Nanobody binding to a mycobacterial ANTAR domain-containing protein

The target was an ANTAR domain-containing protein from Mycobacteriaceae, represented by a sequence that may cover only one of its domains. The binding site was a mostly helical surface, with a cluster of acidic residues beside a tryptophan and an arginine. Every structure described here, and every gain, loss or lack of change in binding, was computed rather than measured.

Target sequence: MTGMIDEGMEVAIPDLHLAQDKARLGDLDDAVASAWTAMHDSLSSGRCFWTGIATSVLVEALMQRGSEQDLDEAQTAIDRLASAPTEPGFVLNAITVLRLRTLLA

Starting nanobody sequence: QVQLVESGGGLVQPGGRLRLSCAASGFTFEYANMQWYRQSPGTERELVAAIYSHLHMTDYGDSVKGRFTISRDNAKTTVYLEMNSLKPEDTATYYCSARYRRQQYWGRGTQVTVSS

In silico complex, binder last:
Amino acid sequence: MTGMIDEGMEVAIPDLHLAQDKARLGDLDDAVASAWTAMHDSLSSGRCFWTGIATSVLVEALMQRGSEQDLDEAQTAIDRLASAPTEPGFVLNAITVLRLRTLLA
Amino acid sequence: QVQLVESGGGLVQPGGRLRLSCAASGFTFEYANMQWYRQSPGTERELVAAIYSHLHMTDYGDSVKGRFTISRDNAKTTVYLEMNSLKPEDTATYYCSARYRRQQYWGRGTQVTVSS
């Protein structure tokens, strides 16, 4: 268990955790900024597993802040996740897309 | 009235390159998220690349990552797709798209054909 966490964890996990904490506290500008940093790091690293998680965190922070532009950015991020190839048996991203589309509707 | 006009498509050999442009008008371009989609006959429309208004962050479909580059010029209200190392699988109609004020807008598309 510990070994799975050590590799590549410095890339996205601290910013994802920070974004969720800031959103819970209502610090929405910082939450969105941290979520974008996590998204950027996830995309740069090529780590597809974290892209679904980072997308979820970003979309939820954007929806909580809720400006018209925020909702447009959320929709674009969901559409990007929806077009990513899915490995057989890996349904997490598809479930995430469905959940996020429902929340954004 | 929102308008998106694609150009730069054509016939190219495998391994070749093309640059698509999309001239946009009728909305506040710098606030829009811009995308390129593509579609081949008998398939669903597929997102190729996106560029957000937020810091011009970019994202790519897995099949084009490393080969395609999206960019935008807010002063010219134009989005670009630089396509390198083209493969026959990239043959499709390419559509410019904009997400703006809770609406999605589409261009008419430009054909890209990669064939030997």

In the starting model, the binder's CDR1 loop placed N33 and Q35 against target T76. In CDR2, binder Y52, H54 and M57 gathered around target W36, while binder D59 formed a salt bridge with target R80. The CDR3 arginines R99, R101 and R102 faced the acidic stretch containing target E68 and D72. Each design was made from the running best, initially this starting nanobody, and compared with it. All replacements were in the binder.

With Y100→I in CDR3, predicted binding fell far below that of the running best. The tyrosine had only grazed target D72, yet the variant could not be placed reliably on the target. So slight a contact did not explain the loss, although the ring may have helped to shape the loop.

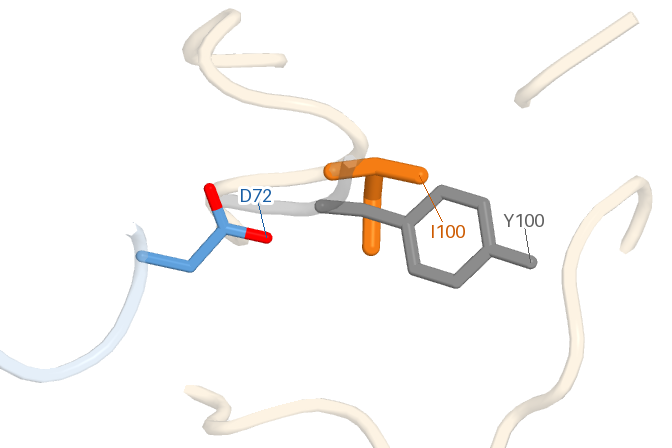
Y100→I near target D72, with the old side chain in gray, the new one in orange and the target in blue. The close-ups each come from a single predicted structure, whose polar contacts are dashed; a bond that most other predictions lack is treated as absent in the text.

L55→G/H56→G in CDR2 made for a better predicted binder. Neither position had a steady contact with the target before or after. Glycine may have let the loop turn with less strain, but the contacts offered no explanation, and neither replacement could be credited alone. This design became the running best, and both glycines were carried forward.

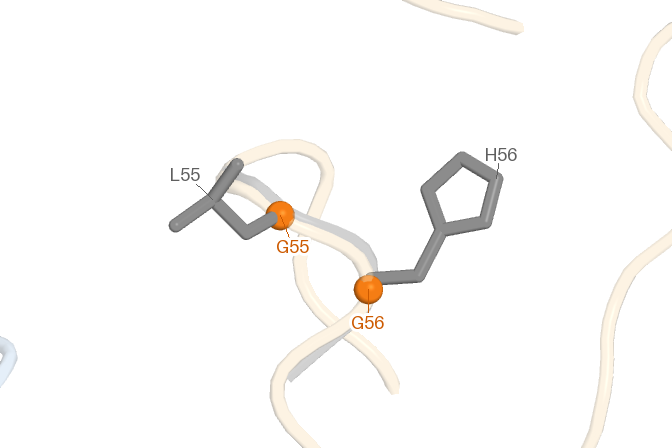
L55→G/H56→G, with no target residue near enough to be drawn.

In the N33→Y/Y52→R design, modelled recognition of the target was far poorer than in the running best. Binder N33 had hydrogen-bonded to target T76 and the backbone of D72. Binder Y52 had rested against target W36, T76 and A77, with a hydrogen bond to the A77 backbone. No dependable binding mode remained, and the damage could not be divided between the replacements.

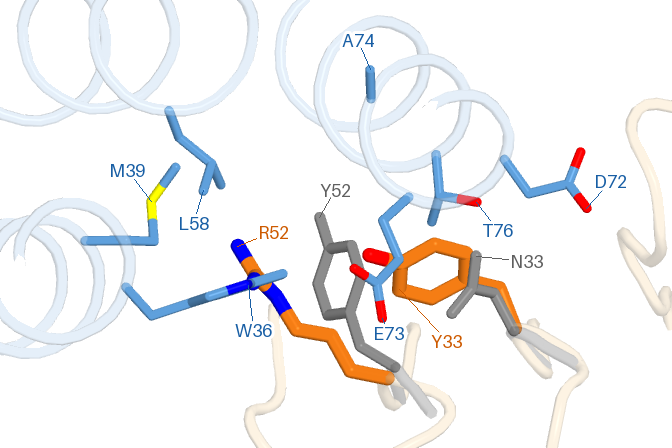
N33→Y/Y52→R laid onto the earlier pose, among target residues including W36, D72, E73 and T76.

Benchmarked against the running best, the H54→P design ranked far lower for predicted binding. The histidine had touched target W36 and hydrogen-bonded through its backbone to target E73, whereas the variant's placement was uncertain. Proline lacks a backbone amide hydrogen and restricts the chain, so it probably removed that bond or distorted the loop.

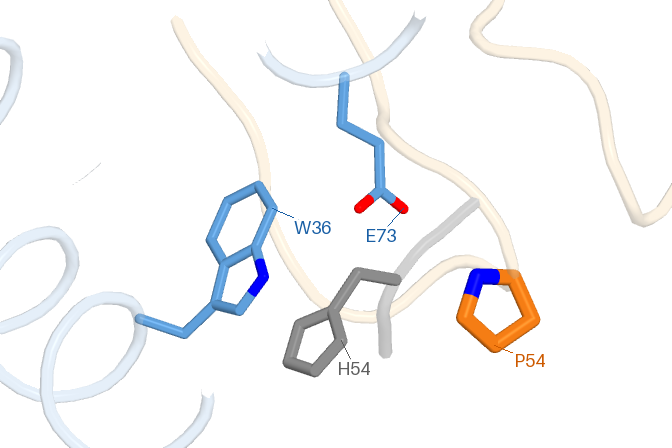
H54→P laid onto the earlier pose, beside target W36 and E73.

Once N33→D was made, the computed interaction was severely undermined. Asparagine had sat against target D72, E73 and T76, but aspartate gave no credible complex. The two side chains are nearly the same size, which suggested that a negative charge was repelled by the target's neighbouring acids.

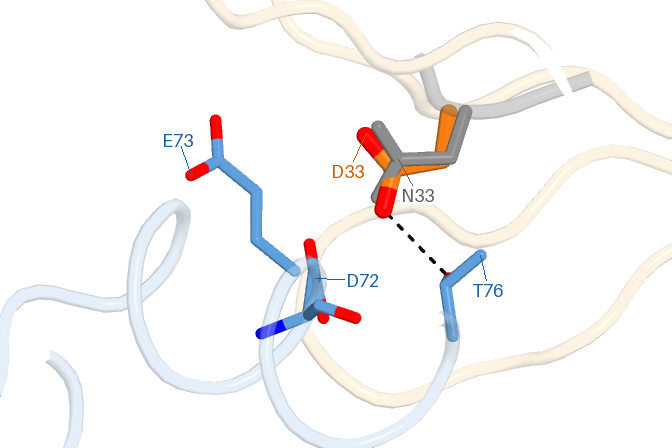
N33→D beside target D72, E73 and T76.

Y52→L sent predicted binding sharply down from the running best, and the binder's position became unclear. Leucine is hydrophobic but shorter than tyrosine and branched, and it probably could not reproduce the ring's fit against target W36, T76 and A77.

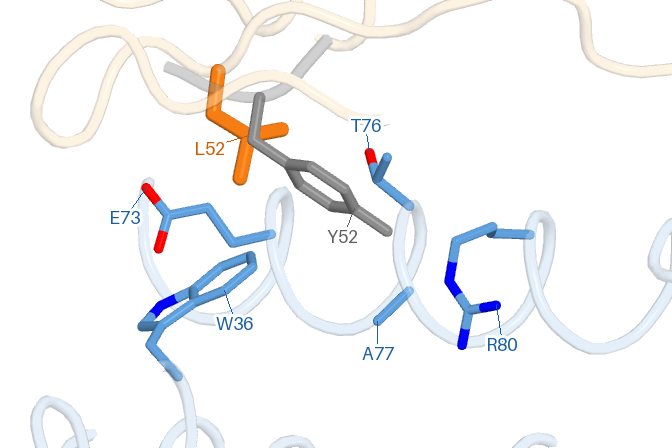
Y52→L among target W36, E73, T76, A77 and R80.

Against the target, D59→E was predicted to make a worse binder. Glutamate kept both the salt bridge to target R80 and the contact with target L43, and binder M57 gained a contact with target M39. These contacts did not account for the decline, though the longer side chain may have been costlier to hold in place.

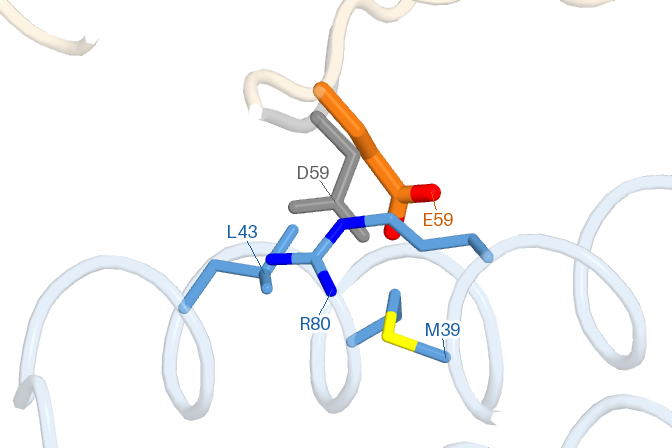
D59→E beside target M39, L43 and R80.

In the N33→R design, predicted recognition was much poorer than in the running best, with no trustworthy arrangement of the two proteins. A positive charge might have seemed suited to target D72 and E73, but arginine was probably too large for the space that asparagine had occupied against target T76.

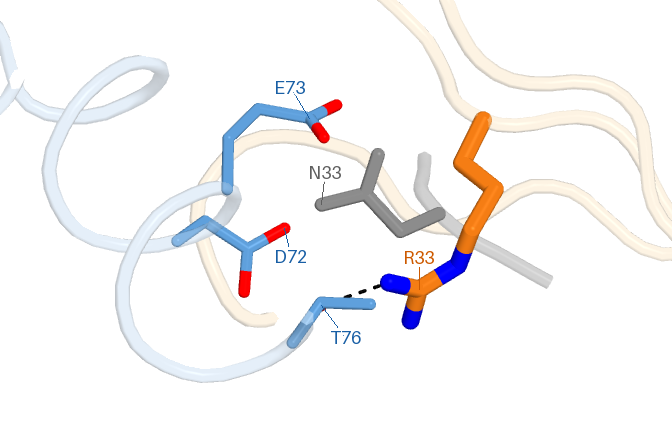
N33→R beside target D72, E73 and T76.

Compared with the running best, A50→Y ranked far lower for computed binding. Alanine had only brushed target T76, while tyrosine pressed against both T76 and R80. However, binder N33 lost contact with target E73, binder L47 lost target R80, and binder Y52 lost its hydrogen bond to the target A77 backbone. The added ring appeared to crowd its neighbours.

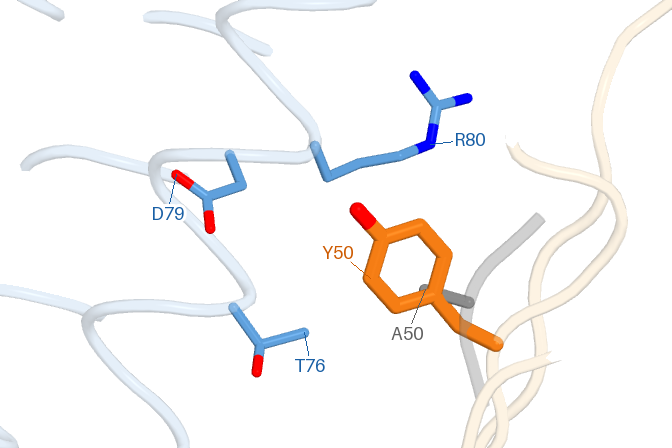
A50→Y beside target T76, D79 and R80.

After Y52→R/M57→F, the modelled interaction was greatly weakened. Both original residues had touched target W36, and the methionine had also reached target H40. The variant could not be positioned with confidence, perhaps because packing around the tryptophan was disrupted, but the effect of phenylalanine itself was not isolated.

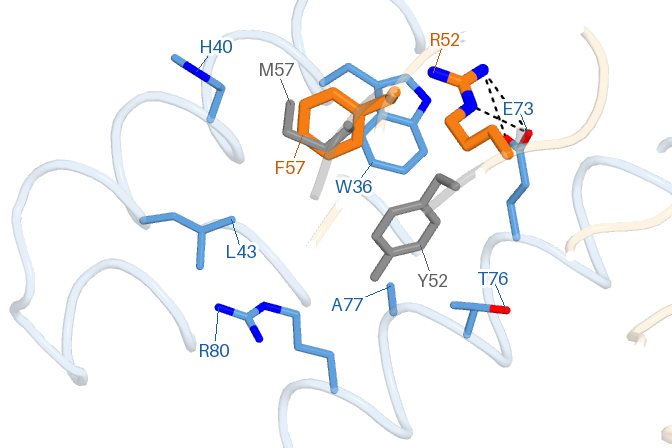
Y52→R/M57→F among target residues including W36, H40, T76 and R80.

With Q35→H, predicted binding dropped far below the running best. Glutamine had made only glancing contact with target T76, whereas histidine packed against it and formed a hydrogen bond. Elsewhere, binder R102 lost a salt bridge to target D72, so the local gain may have come at the expense of the fit of CDR3.

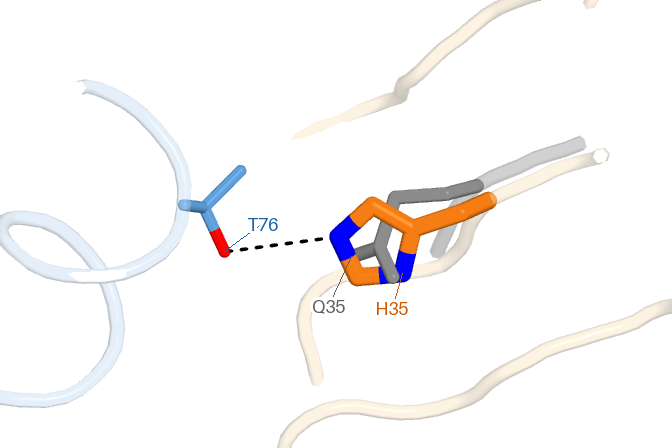
Q35→H beside target T76.

D59→Y/R101→S made for a worse binder in the predictions. Tyrosine still touched target R80 but gave up the salt bridge and the contact with target L43. Serine kept the backbone hydrogen bond to target D72, but offered target E68 a hydrogen bond in place of a salt bridge. Binder Y52 and Y60 also lost hydrogen bonds to target A77 and R80, respectively, while binder M57 gained contact with target M39. Lost charge pairing was a plausible cause, although neither replacement could be singled out.

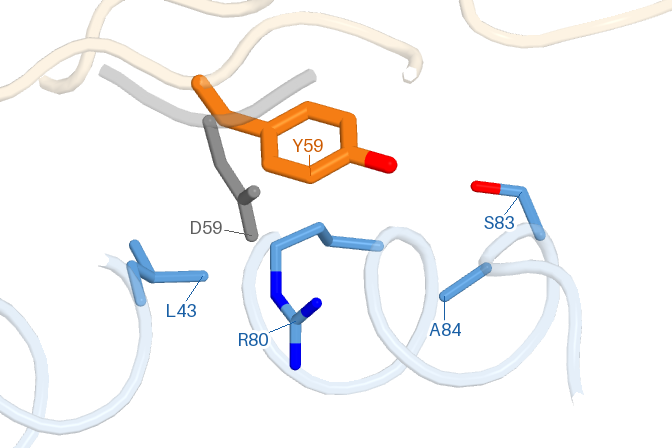
D59→Y beside target L43, R80, S83 and A84.

In the Y52→L/Y100→F design, computed recognition was far poorer than in the running best. The tyrosines had respectively packed beside target W36 and skimmed target D72, and no reliable complex emerged without them. Y52→L had already caused a large loss alone, so the tolerance for phenylalanine at binder position 100 remained unknown.

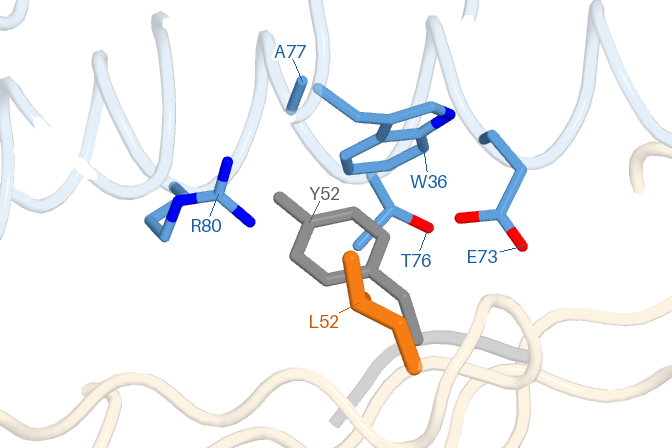
Y52→L from the paired design, among target W36, E73, T76, A77 and R80.

Set against the running best, Y52→R alone ranked far lower for predicted binding and left the binding mode unresolved. A flexible, charged chain was presumably a poor substitute for the ring lying on target W36, T76 and A77. This replacement could by itself have accounted for the losses in both earlier designs containing it.

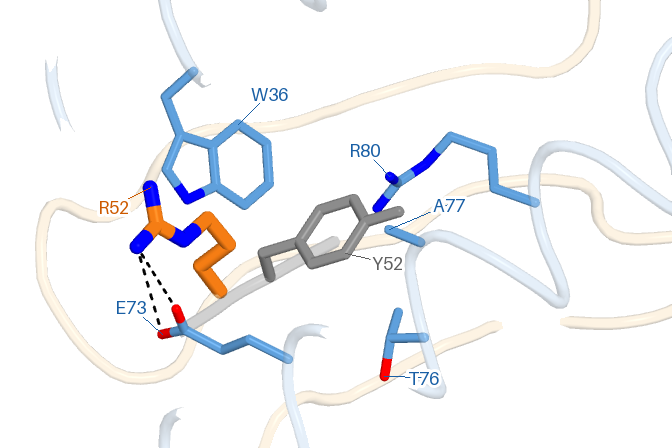
Y52→R among target W36, E73, T76, A77 and R80.

Once Y52→K was introduced, the predicted interaction was badly undermined, and no convincing placement was found. Lysine has no flat surface to offer target W36, and any attraction to nearby target E73 apparently failed to compensate.

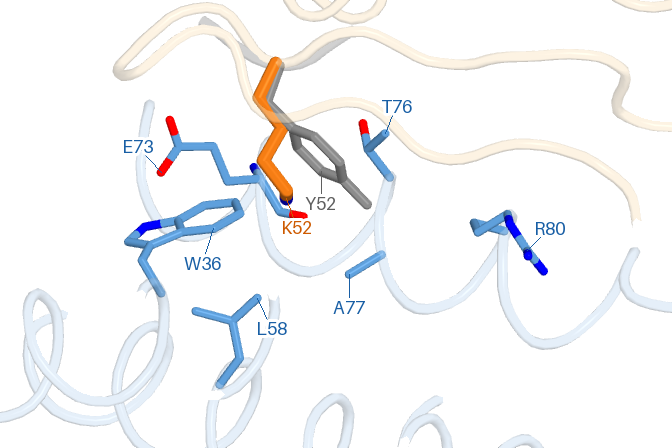
Y52→K laid onto the earlier pose, among target residues including W36, E73, T76 and A77.

Y52→E/R101→F brought predicted binding steeply down from the running best and left the complex poorly defined. The design exchanged the ring beside target W36 for an acid and removed the positive partner of target E68. Either change could have been harmful, and their effects were not separated.

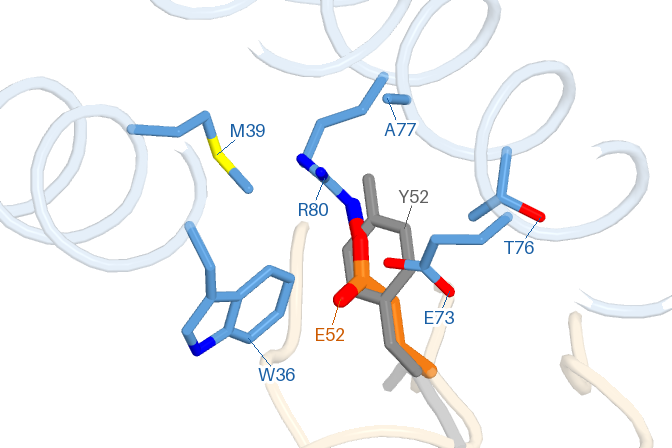
Y52→E among target W36, M39, E73, T76, A77 and R80.

Y31→S in CDR1 made for an essentially unchanged binder in the model. Both side chains only just reached target Q69, which suggested that the ring contributed little in this setting. The replacement was not carried forward.

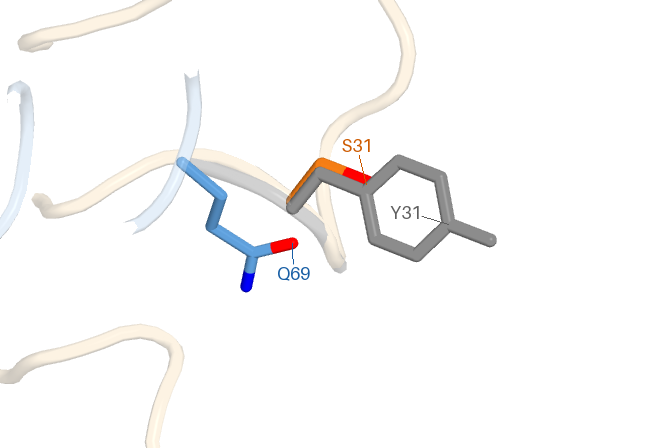
Y31→S beside target Q69.

In the N33→P design, predicted recognition improved over the running best. Proline packed against target D72 and T76 without asparagine's hydrogen bonds. Binder Y31 settled against target Q69, the backbone of binder S53 gained a hydrogen bond to target E73, and binder M57 reached target M39. In exchange, binder Y52 lost its hydrogen bond to target A77, binder R99 its salt bridge to target D72, and binder R102 its contact with target E68. A compact, uncharged residue seemed to suit this position, and proline may also have stiffened CDR1. The replacement was kept.

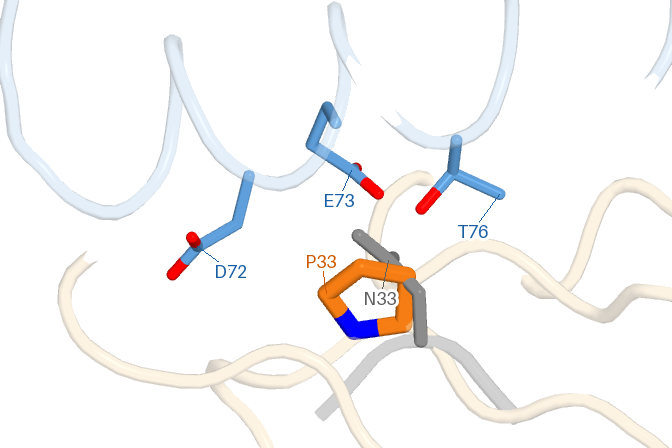
N33→P beside target D72, E73 and T76.

The best design overall carried N33→P/L55→G/H56→G. It was predicted to bind far better than the starting nanobody, and its interface was modelled with confidence.

Final nanobody sequence: QVQLVESGGGLVQPGGRLRLSCAASGFTFEYAPMQWYRQSPGTERELVAAIYSHGGMTDYGDSVKGRFTISRDNAKTTVYLEMNSLKPEDTATYYCSARYRRQQYWGRGTQVTVSS

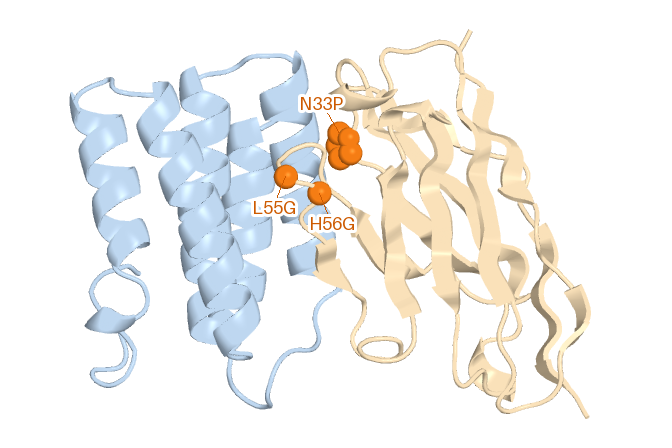
The final complex, with the target in pale blue, the binder in pale orange and the replacements N33→P/L55→G/H56→G as orange spheres.

Taken together, the predictions favoured a tyrosine at binder position 52, lying against target W36, E73, T76 and A77, with binder H54 and M57 completing the packing around the tryptophan. The ring seemed more important than its hydrogen bond, which the final design lacked. Binder position 33 suited a small, uncharged residue, proline being the best tried, and positions 55 and 56 benefited from a glycine pair despite making no steady contact. Complementary charges surrounded this centre in the final model: binder D59 paired with target R80, binder R99 with target D79, and binder R101 with target E68.

The predictions disfavoured aliphatic or charged residues at binder position 52, charge or bulk at 33, proline at 54, glutamate at 59 and isoleucine at 100. They also argued against tyrosine at 50 and histidine at 35, where closer contact with target T76 came with the loss of interactions elsewhere.